The target is a bacterial cytosolic protein with multiple CBS domains, possibly represented here by a single domain.

Target sequence: MGETINDQVAKHIEIRNNQIVVEVTPQLTNQFGTLSKSVTVAIIEETIKSVMRKHKKLEVMIESLNIFYIRTVQIESEVEVLYTILDMGRNFAKVEVSMESAKQPVAKALIMCQLLDH

Starting nanobody, numbered sequentially along its chain: QVKLEESGGGSVQTGGSLRLTCAASGRTFDIFLSGWFRQAPGKEREFVSGIFFSGVVIGYADSVKGRFTISRDNAKNTVDLQMNSLKPEDTAIYYCAASERLTIRFRESGFEYWGQGTQVTVSS

Co-folded model of the target and the binder:
Amino acid sequence: MGETINDQVAKHIEIRNNQIVVEVTPQLTNQFGTLSKSVTVAIIEETIKSVMRKHKKLEVMIESLNIFYIRTVQIESEVEVLYTILDMGRNFAKVEVSMESAKQPVAKALIMCQLLDH
Amino acid sequence: QVKLEESGGGSVQTGGSLRLTCAASGRTFDIFLSGWFRQAPGKEREFVSGIFFSGVVIGYADSVKGRFTISRDNAKNTVDLQMNSLKPEDTAIYYCAASERLTIRFRESGFEYWGQGTQVTVSS
């Protein structure tokens, strides 16, 4: 708790803008030809792990993931994954992920990470 | 940079098994996604399977699903492709590939690092 709301907003804005693009191929779809929910979760988690490893030099463990599915995505579409680190302490990070296709919302997730020692 | 080297190719009869290994060296921490591709004579290089740096599998081509298993050993910096129940149509040069960009495309353009390829031949 030791930060003001304005400090949290500034921290939030500073970290946003890594764009990830996923091409939805048959391998990523369910029996109805739409992007699988389990694949969606995997993409979100693996993106966060990679971002933390590459840009912050941190290994992380996903402690919780709360996801809201908004719109299905058909085969041959592309999905854009956007992340924002909302807060980051010594032992934790709070990350928001938005997924979009053709500028339409697909999913939104809030993730809590435990930062692992190195 | 990342350097990739495949091994384990060879000849086998229909129904046989082979295990391919891709050894990575250099700045392996930067890898986001690794994969196997193959190219049969006269055909374009096609995606076979992909795996995240963490070891989570992301996909298999429909033609190999249930027969091939991709796995990763980060202690050895290797990515393996176990190929079971091989068919003559699996005959191809198999290429290991890796990407450090946060892009998931199961095409050649989705990967910046490539091995030299290893031949797999499945005879009738």

All structures and binding changes below are computed predictions, not measurements.

In the first trial, what does leucine in place of the binder's Phe106 do to the strength of the complex?

Result: It greatly strengthens predicted binding, and this variant becomes the current lead. The phenylalanine, in CDR3, lies against target Thr25, Gln27 and Leu28, while leucine keeps only Leu28. A compact aliphatic side chain may fit there more comfortably than a ring, though the contacts alone do not explain the gain.

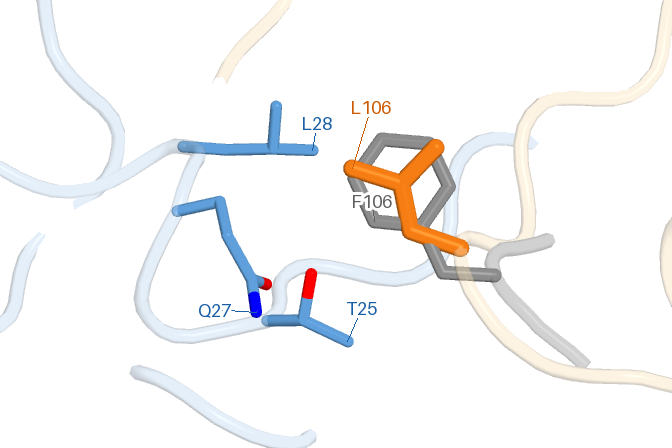
Leucine in place of Phe106 near target Thr25, Gln27 and Leu28, with the old side chain gray, the new one orange and target residues blue. Only one of the repeated predictions is pictured each time, with dashes for its possible hydrogen bonds; the text goes by what most predictions agree on, which may be fewer bonds.

Does valine in place of Ile104 in CDR3 help, hurt or make no difference?

Result: It is predicted to be neutral, so Ile104 stays. Both residues form backbone hydrogen bonds with Val21 and Glu23 on a target strand and nestle against target Val22 and Ile43. The binder's Thr103 loses its contact with Val21, but valine, also branched and hydrophobic, seems an adequate substitute.

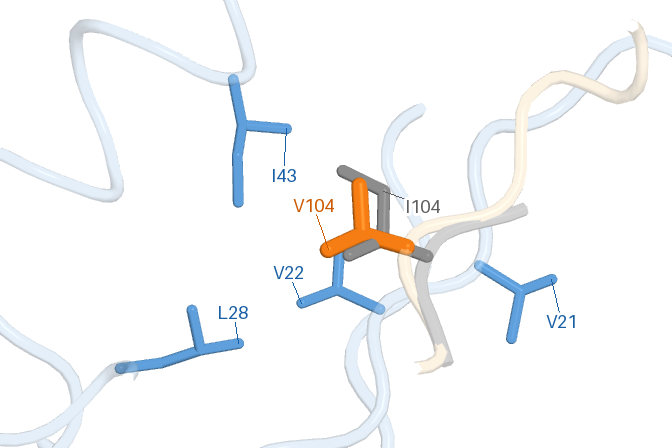
Valine in place of Ile104, with target Val21, Val22, Leu28 and Ile43.

With leucine in place of Phe52 in CDR2, would the binder hold the target more firmly?

Result: No, far less firmly in the prediction, and Phe52 stays. Either side chain rests on Glu46 in a target helix. The binder's Val56 loses touch with that glutamate, although new backbone hydrogen bonds appear from binder Phe53 and Ser54 to Glu46, and from Leu102 to target Val21. The broad ring may support CDR2 in a way those bonds cannot replace.

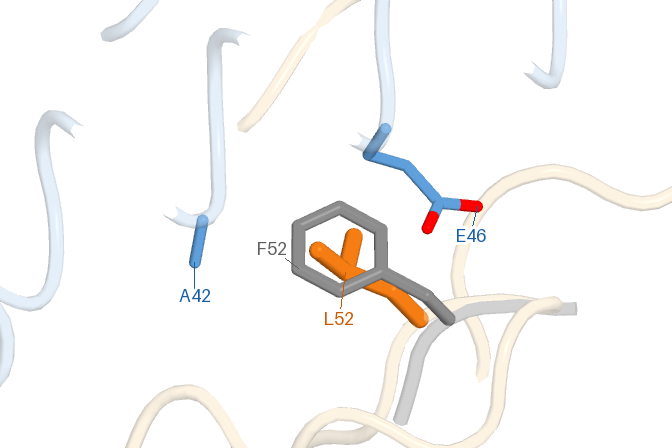
Leucine in place of Phe52, with target Ala42 and Glu46.

Would threonine in place of Ser54, together with tyrosine in place of Leu106, leave the binder binding any differently from the current lead?

Result: Yes, it is predicted to bind far more weakly, and neither mutation is kept. In the lead, Ser54 hydrogen-bonds to target Glu46 and Leu106 touches target Leu28. The variant cannot be placed reliably on the target. Restoring a ring at 106 may be costly, but the extra methyl at 54 could also be responsible.

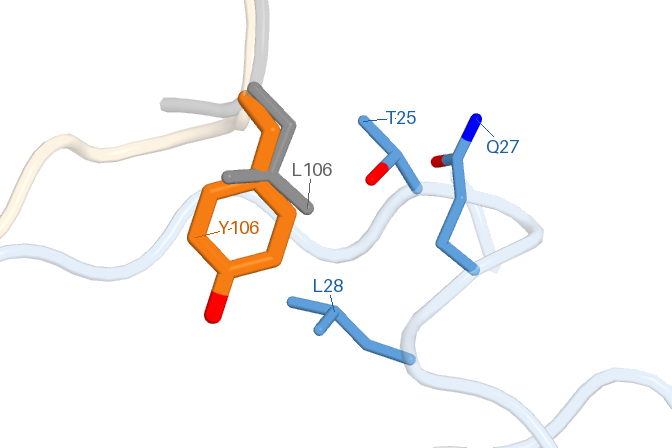
Tyrosine in place of Leu106, overlaid on the earlier design's pose, with target Thr25, Gln27 and Leu28.

What verdict would you give methionine in place of Leu102 in CDR3?

Result: Neutral; predicted binding is flat, and Leu102 remains. Leucine touches Ile20 on the target strand, and the longer, flexible methionine also reaches Ser50 and Val51 on the target helix. It appears to be accommodated, but the added reach brings no clear benefit.

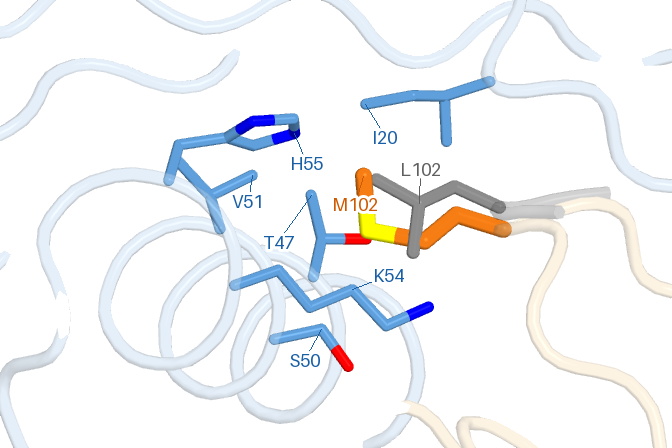
Methionine in place of Leu102, with target Ile20, Thr47, Ser50, Val51, Lys54 and His55.

What do leucine in place of Ile58 and proline in place of Ile104 do to the complex?

Result: They sharply weaken predicted binding and are discarded. No dependable arrangement emerges for the variant. In the lead, Ile58 in CDR2 meets target Leu28, and Ile104 pairs its backbone with the target strand. Proline lacks the amide hydrogen such pairing needs, making it a likely culprit, although the effect of Leu58 cannot be separated.

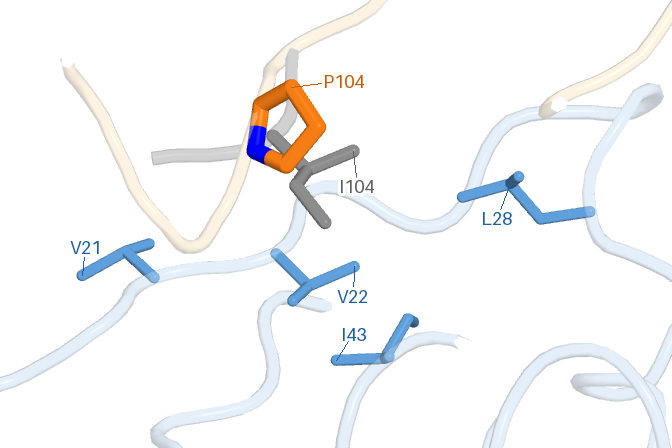
Proline in place of Ile104, overlaid on the earlier design's pose, with target Val21, Val22, Leu28 and Ile43.

Does histidine in place of Ile104, combined with lysine in place of Arg107, help, hurt or make no difference?

Result: It hurts predicted binding badly, so the lead stands. Where this variant would sit is uncertain. Histidine brings a polar ring to the hydrophobic spot by target Val22 and Ile43. Lysine keeps the charge of Arg107 but may not reproduce its salt bridge with target Glu23. Either change could contribute.

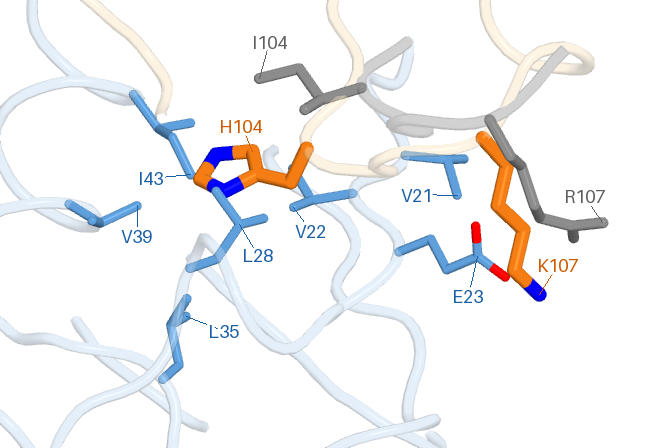
Histidine in place of Ile104 and lysine in place of Arg107, overlaid on the earlier design's pose, with target residues including Val22, Glu23 and Ile43.

With tryptophan in place of Phe53 in CDR2, would the binder hold on more firmly?

Result: No, about as firmly as before in the model, and Phe53 is retained. Both rings lie against Arg53 on the target helix. Aromatic faces generally suit arginine, and the larger ring finds no new partner.

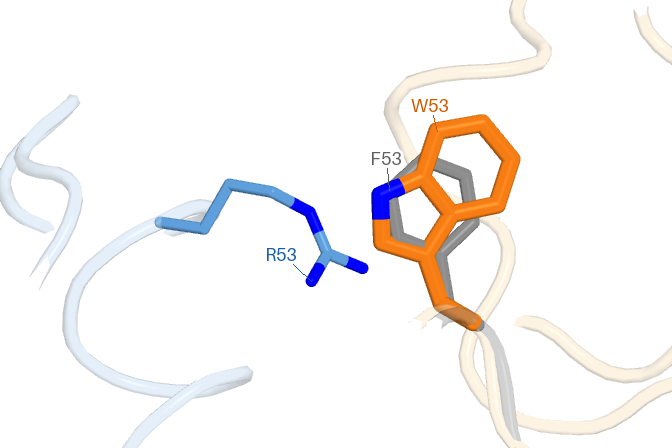
Tryptophan in place of the binder's Phe53, with target Arg53.

Would lysine in place of Thr103 in CDR3 leave binding any different from that of the current lead?

Result: Yes, the computed binding is weaker, and lysine is not kept. Threonine sits against target Val21, whereas lysine only grazes Ile20 and Val21. A long, charged side chain seems poorly suited to lying close along this hydrophobic stretch of strand.

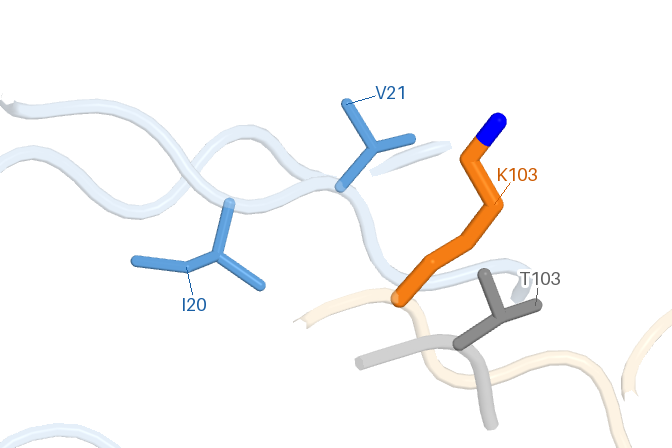
Lysine in place of Thr103, with target Ile20 and Val21.

What verdict would you give alanine in place of Ile58?

Result: Very unfavourable; predicted binding falls steeply, and Ile58 stays. Isoleucine presses on target Leu28, but alanine hardly reaches it or Gln27. The binder's Leu106 picks up a contact with Gln27, which apparently cannot make up for the lost hydrophobic bulk.

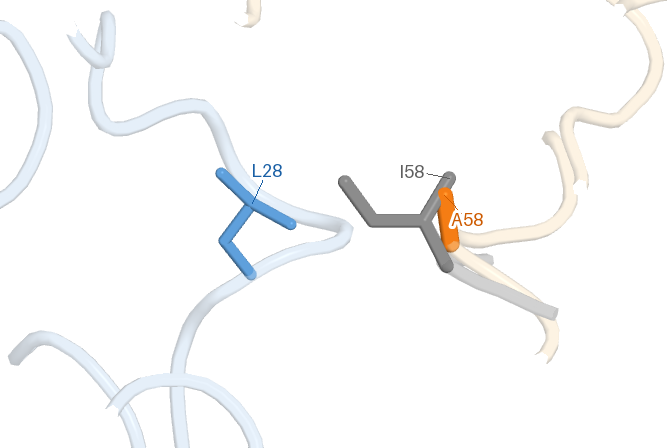
Alanine in place of Ile58, with target Leu28.

What do tyrosine in place of Phe29 and serine in place of Thr103 do to the strength of the complex?

Result: They strengthen predicted binding, and both enter the current lead. Residue 29, in CDR1, makes the same backbone hydrogen bond to target Arg53 as before. Serine preserves the contact with target Val21 and adds a hydrogen bond to its backbone. That bond is a plausible source of the gain, but neither mutation is tested alone.

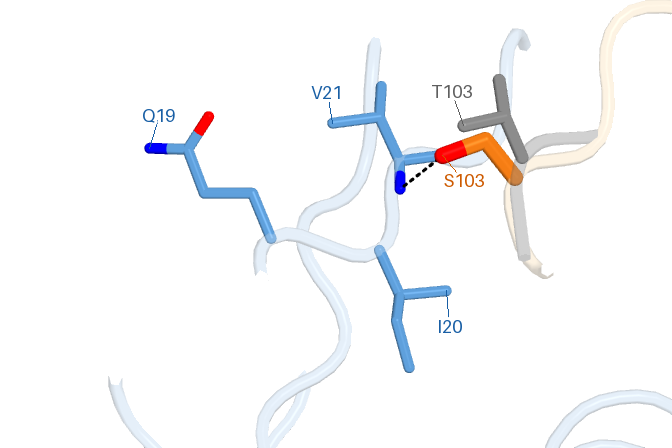
Serine in place of Thr103, with target Gln19, Ile20 and Val21.

Does phenylalanine in place of Leu102 help, hurt or make no difference?

Result: It hurts predicted binding, so Leu102 stays. The ring extends beyond target Ile20 to Ser50, Val51, Lys54 and His55. Meanwhile, CDR1 loses the backbone hydrogen bond from Asp30 to target Lys54 and the contact of Phe32 with target Glu46. Since flexible methionine is tolerated here, the rigid ring may be nudging the helix and CDR1 apart.

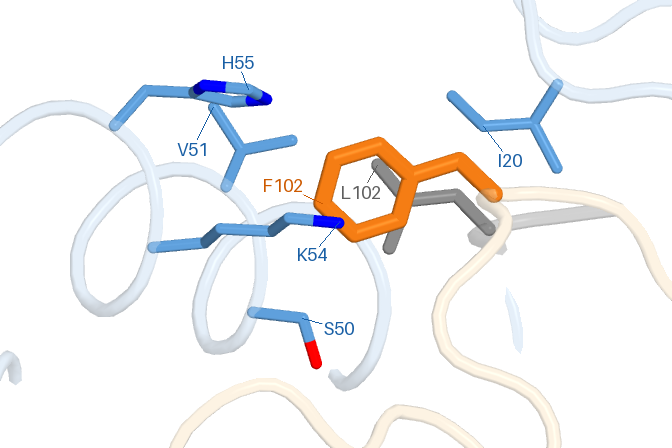
Phenylalanine in place of Leu102, with target Ile20, Ser50, Val51, Lys54 and His55.

With glycine in place of Arg101 in CDR3, would the binder hold on more firmly?

Result: Yes, more firmly by prediction, and Gly101 joins the current lead. Neither residue does more than brush target Lys54, but the binder's Arg105 gains a contact with target Val21. Glycine may let the loop settle along the strand, or it may help by removing a positive charge near that lysine.

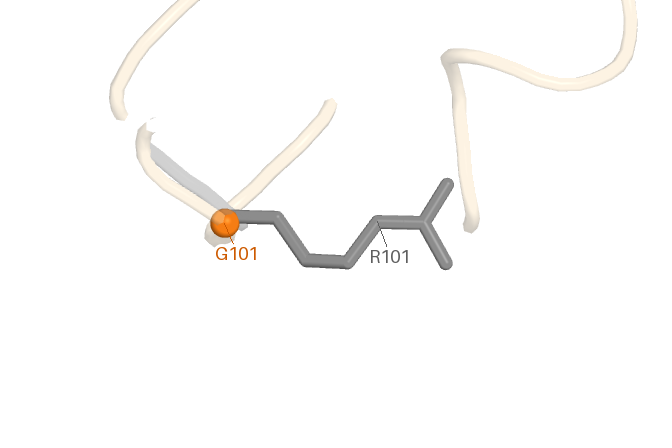
Glycine in place of Arg101, with no target residue near enough to be drawn.

Would valine in place of Ile58, along with glutamate in place of Leu102, leave binding any different?

Result: Yes, it is predicted to be much weaker, and both are dropped. Valine, like alanine, falls short of a firm contact with target Leu28. Glutamate gives up leucine's hold on target Ile20 and only skims the strand. The binder's Ser103 and Arg105 also lose their contacts with target Val21, including the serine's hydrogen bond. Both mutations plausibly cost hydrophobic contact, in unknown shares.

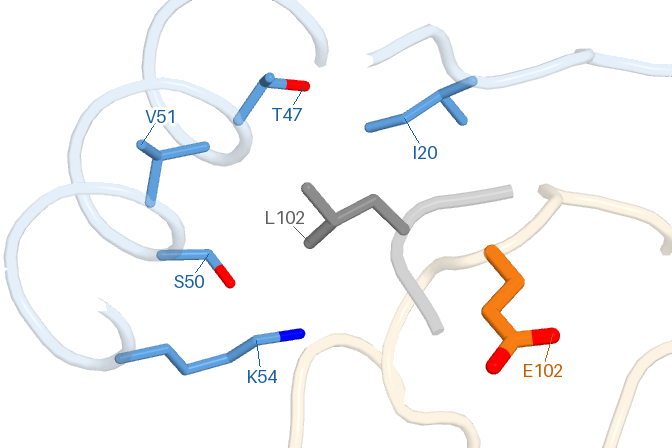
Glutamate in place of Leu102, with target Ile20, Thr47, Ser50, Val51 and Lys54.

What verdict would you give tyrosine in place of Arg105 with proline in place of Leu106?

Result: Strongly unfavourable; modelled binding goes well down, and the lead is unchanged. Tyrosine still lies on target Val21 and Glu23 but cannot form the arginine's salt bridge to target Glu78. Proline keeps target Leu28, trades Gln27 for Thr25 and restricts the backbone. The lost charge pair, a stiffer loop or both could account for the drop.

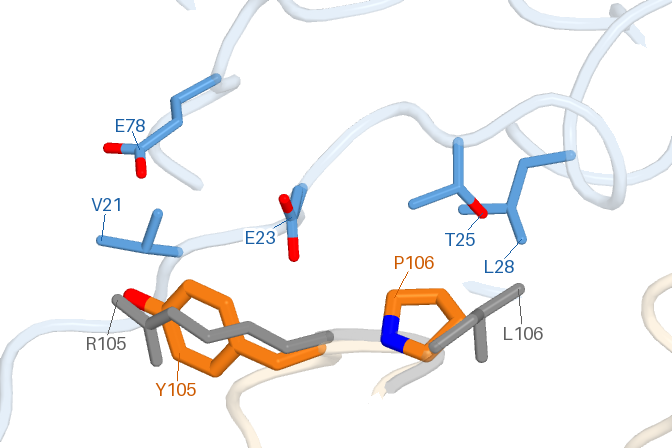
Tyrosine in place of Arg105 and proline in place of Leu106, with the old binder overlaid on the new pose beside target Val21, Glu23, Thr25, Leu28 and Glu78.

What do threonine in place of Ser54 and aspartate in place of Ile104 do to the complex?

Result: They severely weaken predicted binding, and neither is carried forward. The model finds no trustworthy placement for this binder. Aspartate would put a charge against hydrophobic target Val22 and Ile43, close to acidic Glu23. Threonine could also disturb the hydrogen bond to target Glu46, but it appears only in paired mutations, so its own effect is unknown.

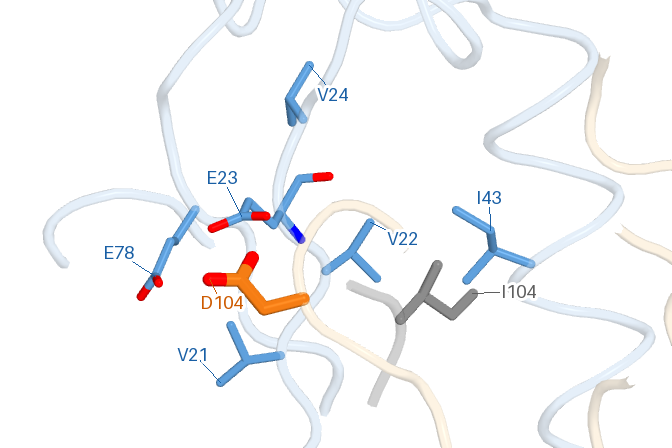
Aspartate in place of Ile104, overlaid on the earlier design's pose, with target residues including Val22, Glu23, Ile43 and Glu78.

Does serine in place of Tyr29, with arginine in place of Phe53, help, hurt or make no difference?

Result: The pair is predicted to be neutral, so the lead is retained. Binder residues 29 and 31 lose their backbone hydrogen bonds to target Arg53, and Val56 loses target Glu46. The binder's new arginine lies against the target's Arg53 despite their like charges. The contacts do not explain why these changes cost so little.

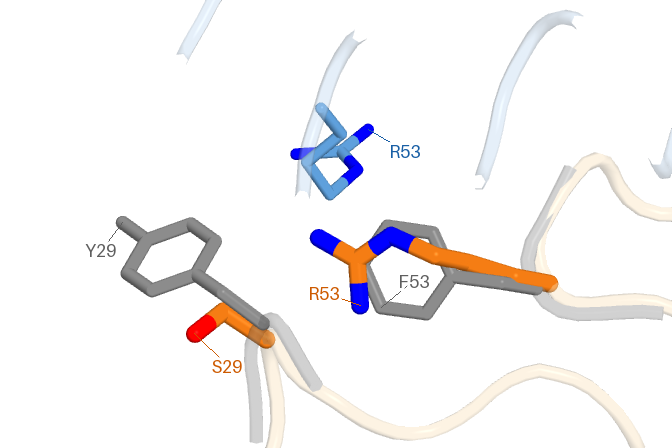
Serine in place of Tyr29 and arginine in place of Phe53, with target Arg53.

The best design overall carries Tyr29, Gly101, Ser103 and Leu106. It is predicted to bind far better than the starting nanobody, with a confidently modelled interface.

Final sequence: QVKLEESGGGSVQTGGSLRLTCAASGRTYDIFLSGWFRQAPGKEREFVSGIFFSGVVIGYADSVKGRFTISRDNAKNTVDLQMNSLKPEDTAIYYCAASEGLSIRLRESGFEYWGQGTQVTVSS

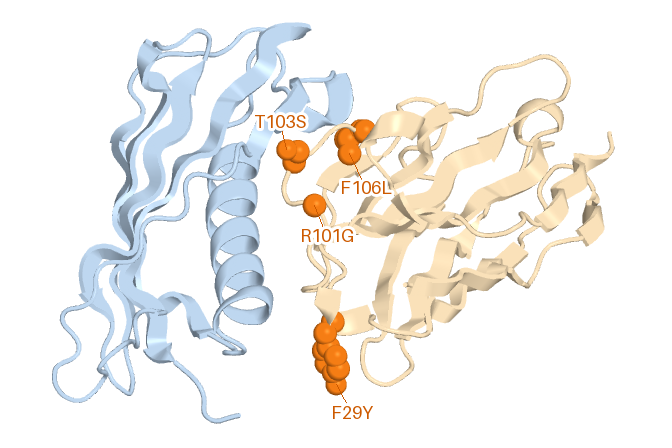
The whole final complex, with the target pale blue, the binder pale orange and side chains that differ from the start as orange spheres.

The predictions favor a binder whose CDR3 runs along the target strand from Ile20 to Glu23. Binder position 104 pairs its backbone with that strand and suits isoleucine or valine against target Val22 and Ile43. Leucine or methionine fits at 102, and glycine is preferred to arginine at 101. A small hydroxyl side chain suits 103. Arginines at 105 and 107 meet target Glu78 and Glu23, though neither is tested alone.

Around target Leu28, the predictions favor aliphatic side chains, with isoleucine at binder position 58 and leucine at 106. Against target Glu46, they favor phenylalanine at 52, with Ser54 supplying a hydrogen bond. Binder positions 29 and 53, facing target Arg53, appear more forgiving.

The single changes to avoid are alanine at 58, leucine at 52, lysine at 103 and phenylalanine at 102 or 106. Proline or polar residues at 104, glutamate at 102 and proline at 106 also look risky, on the weaker evidence of paired mutations. Extra contacts alone do not promise stronger predicted binding to this target.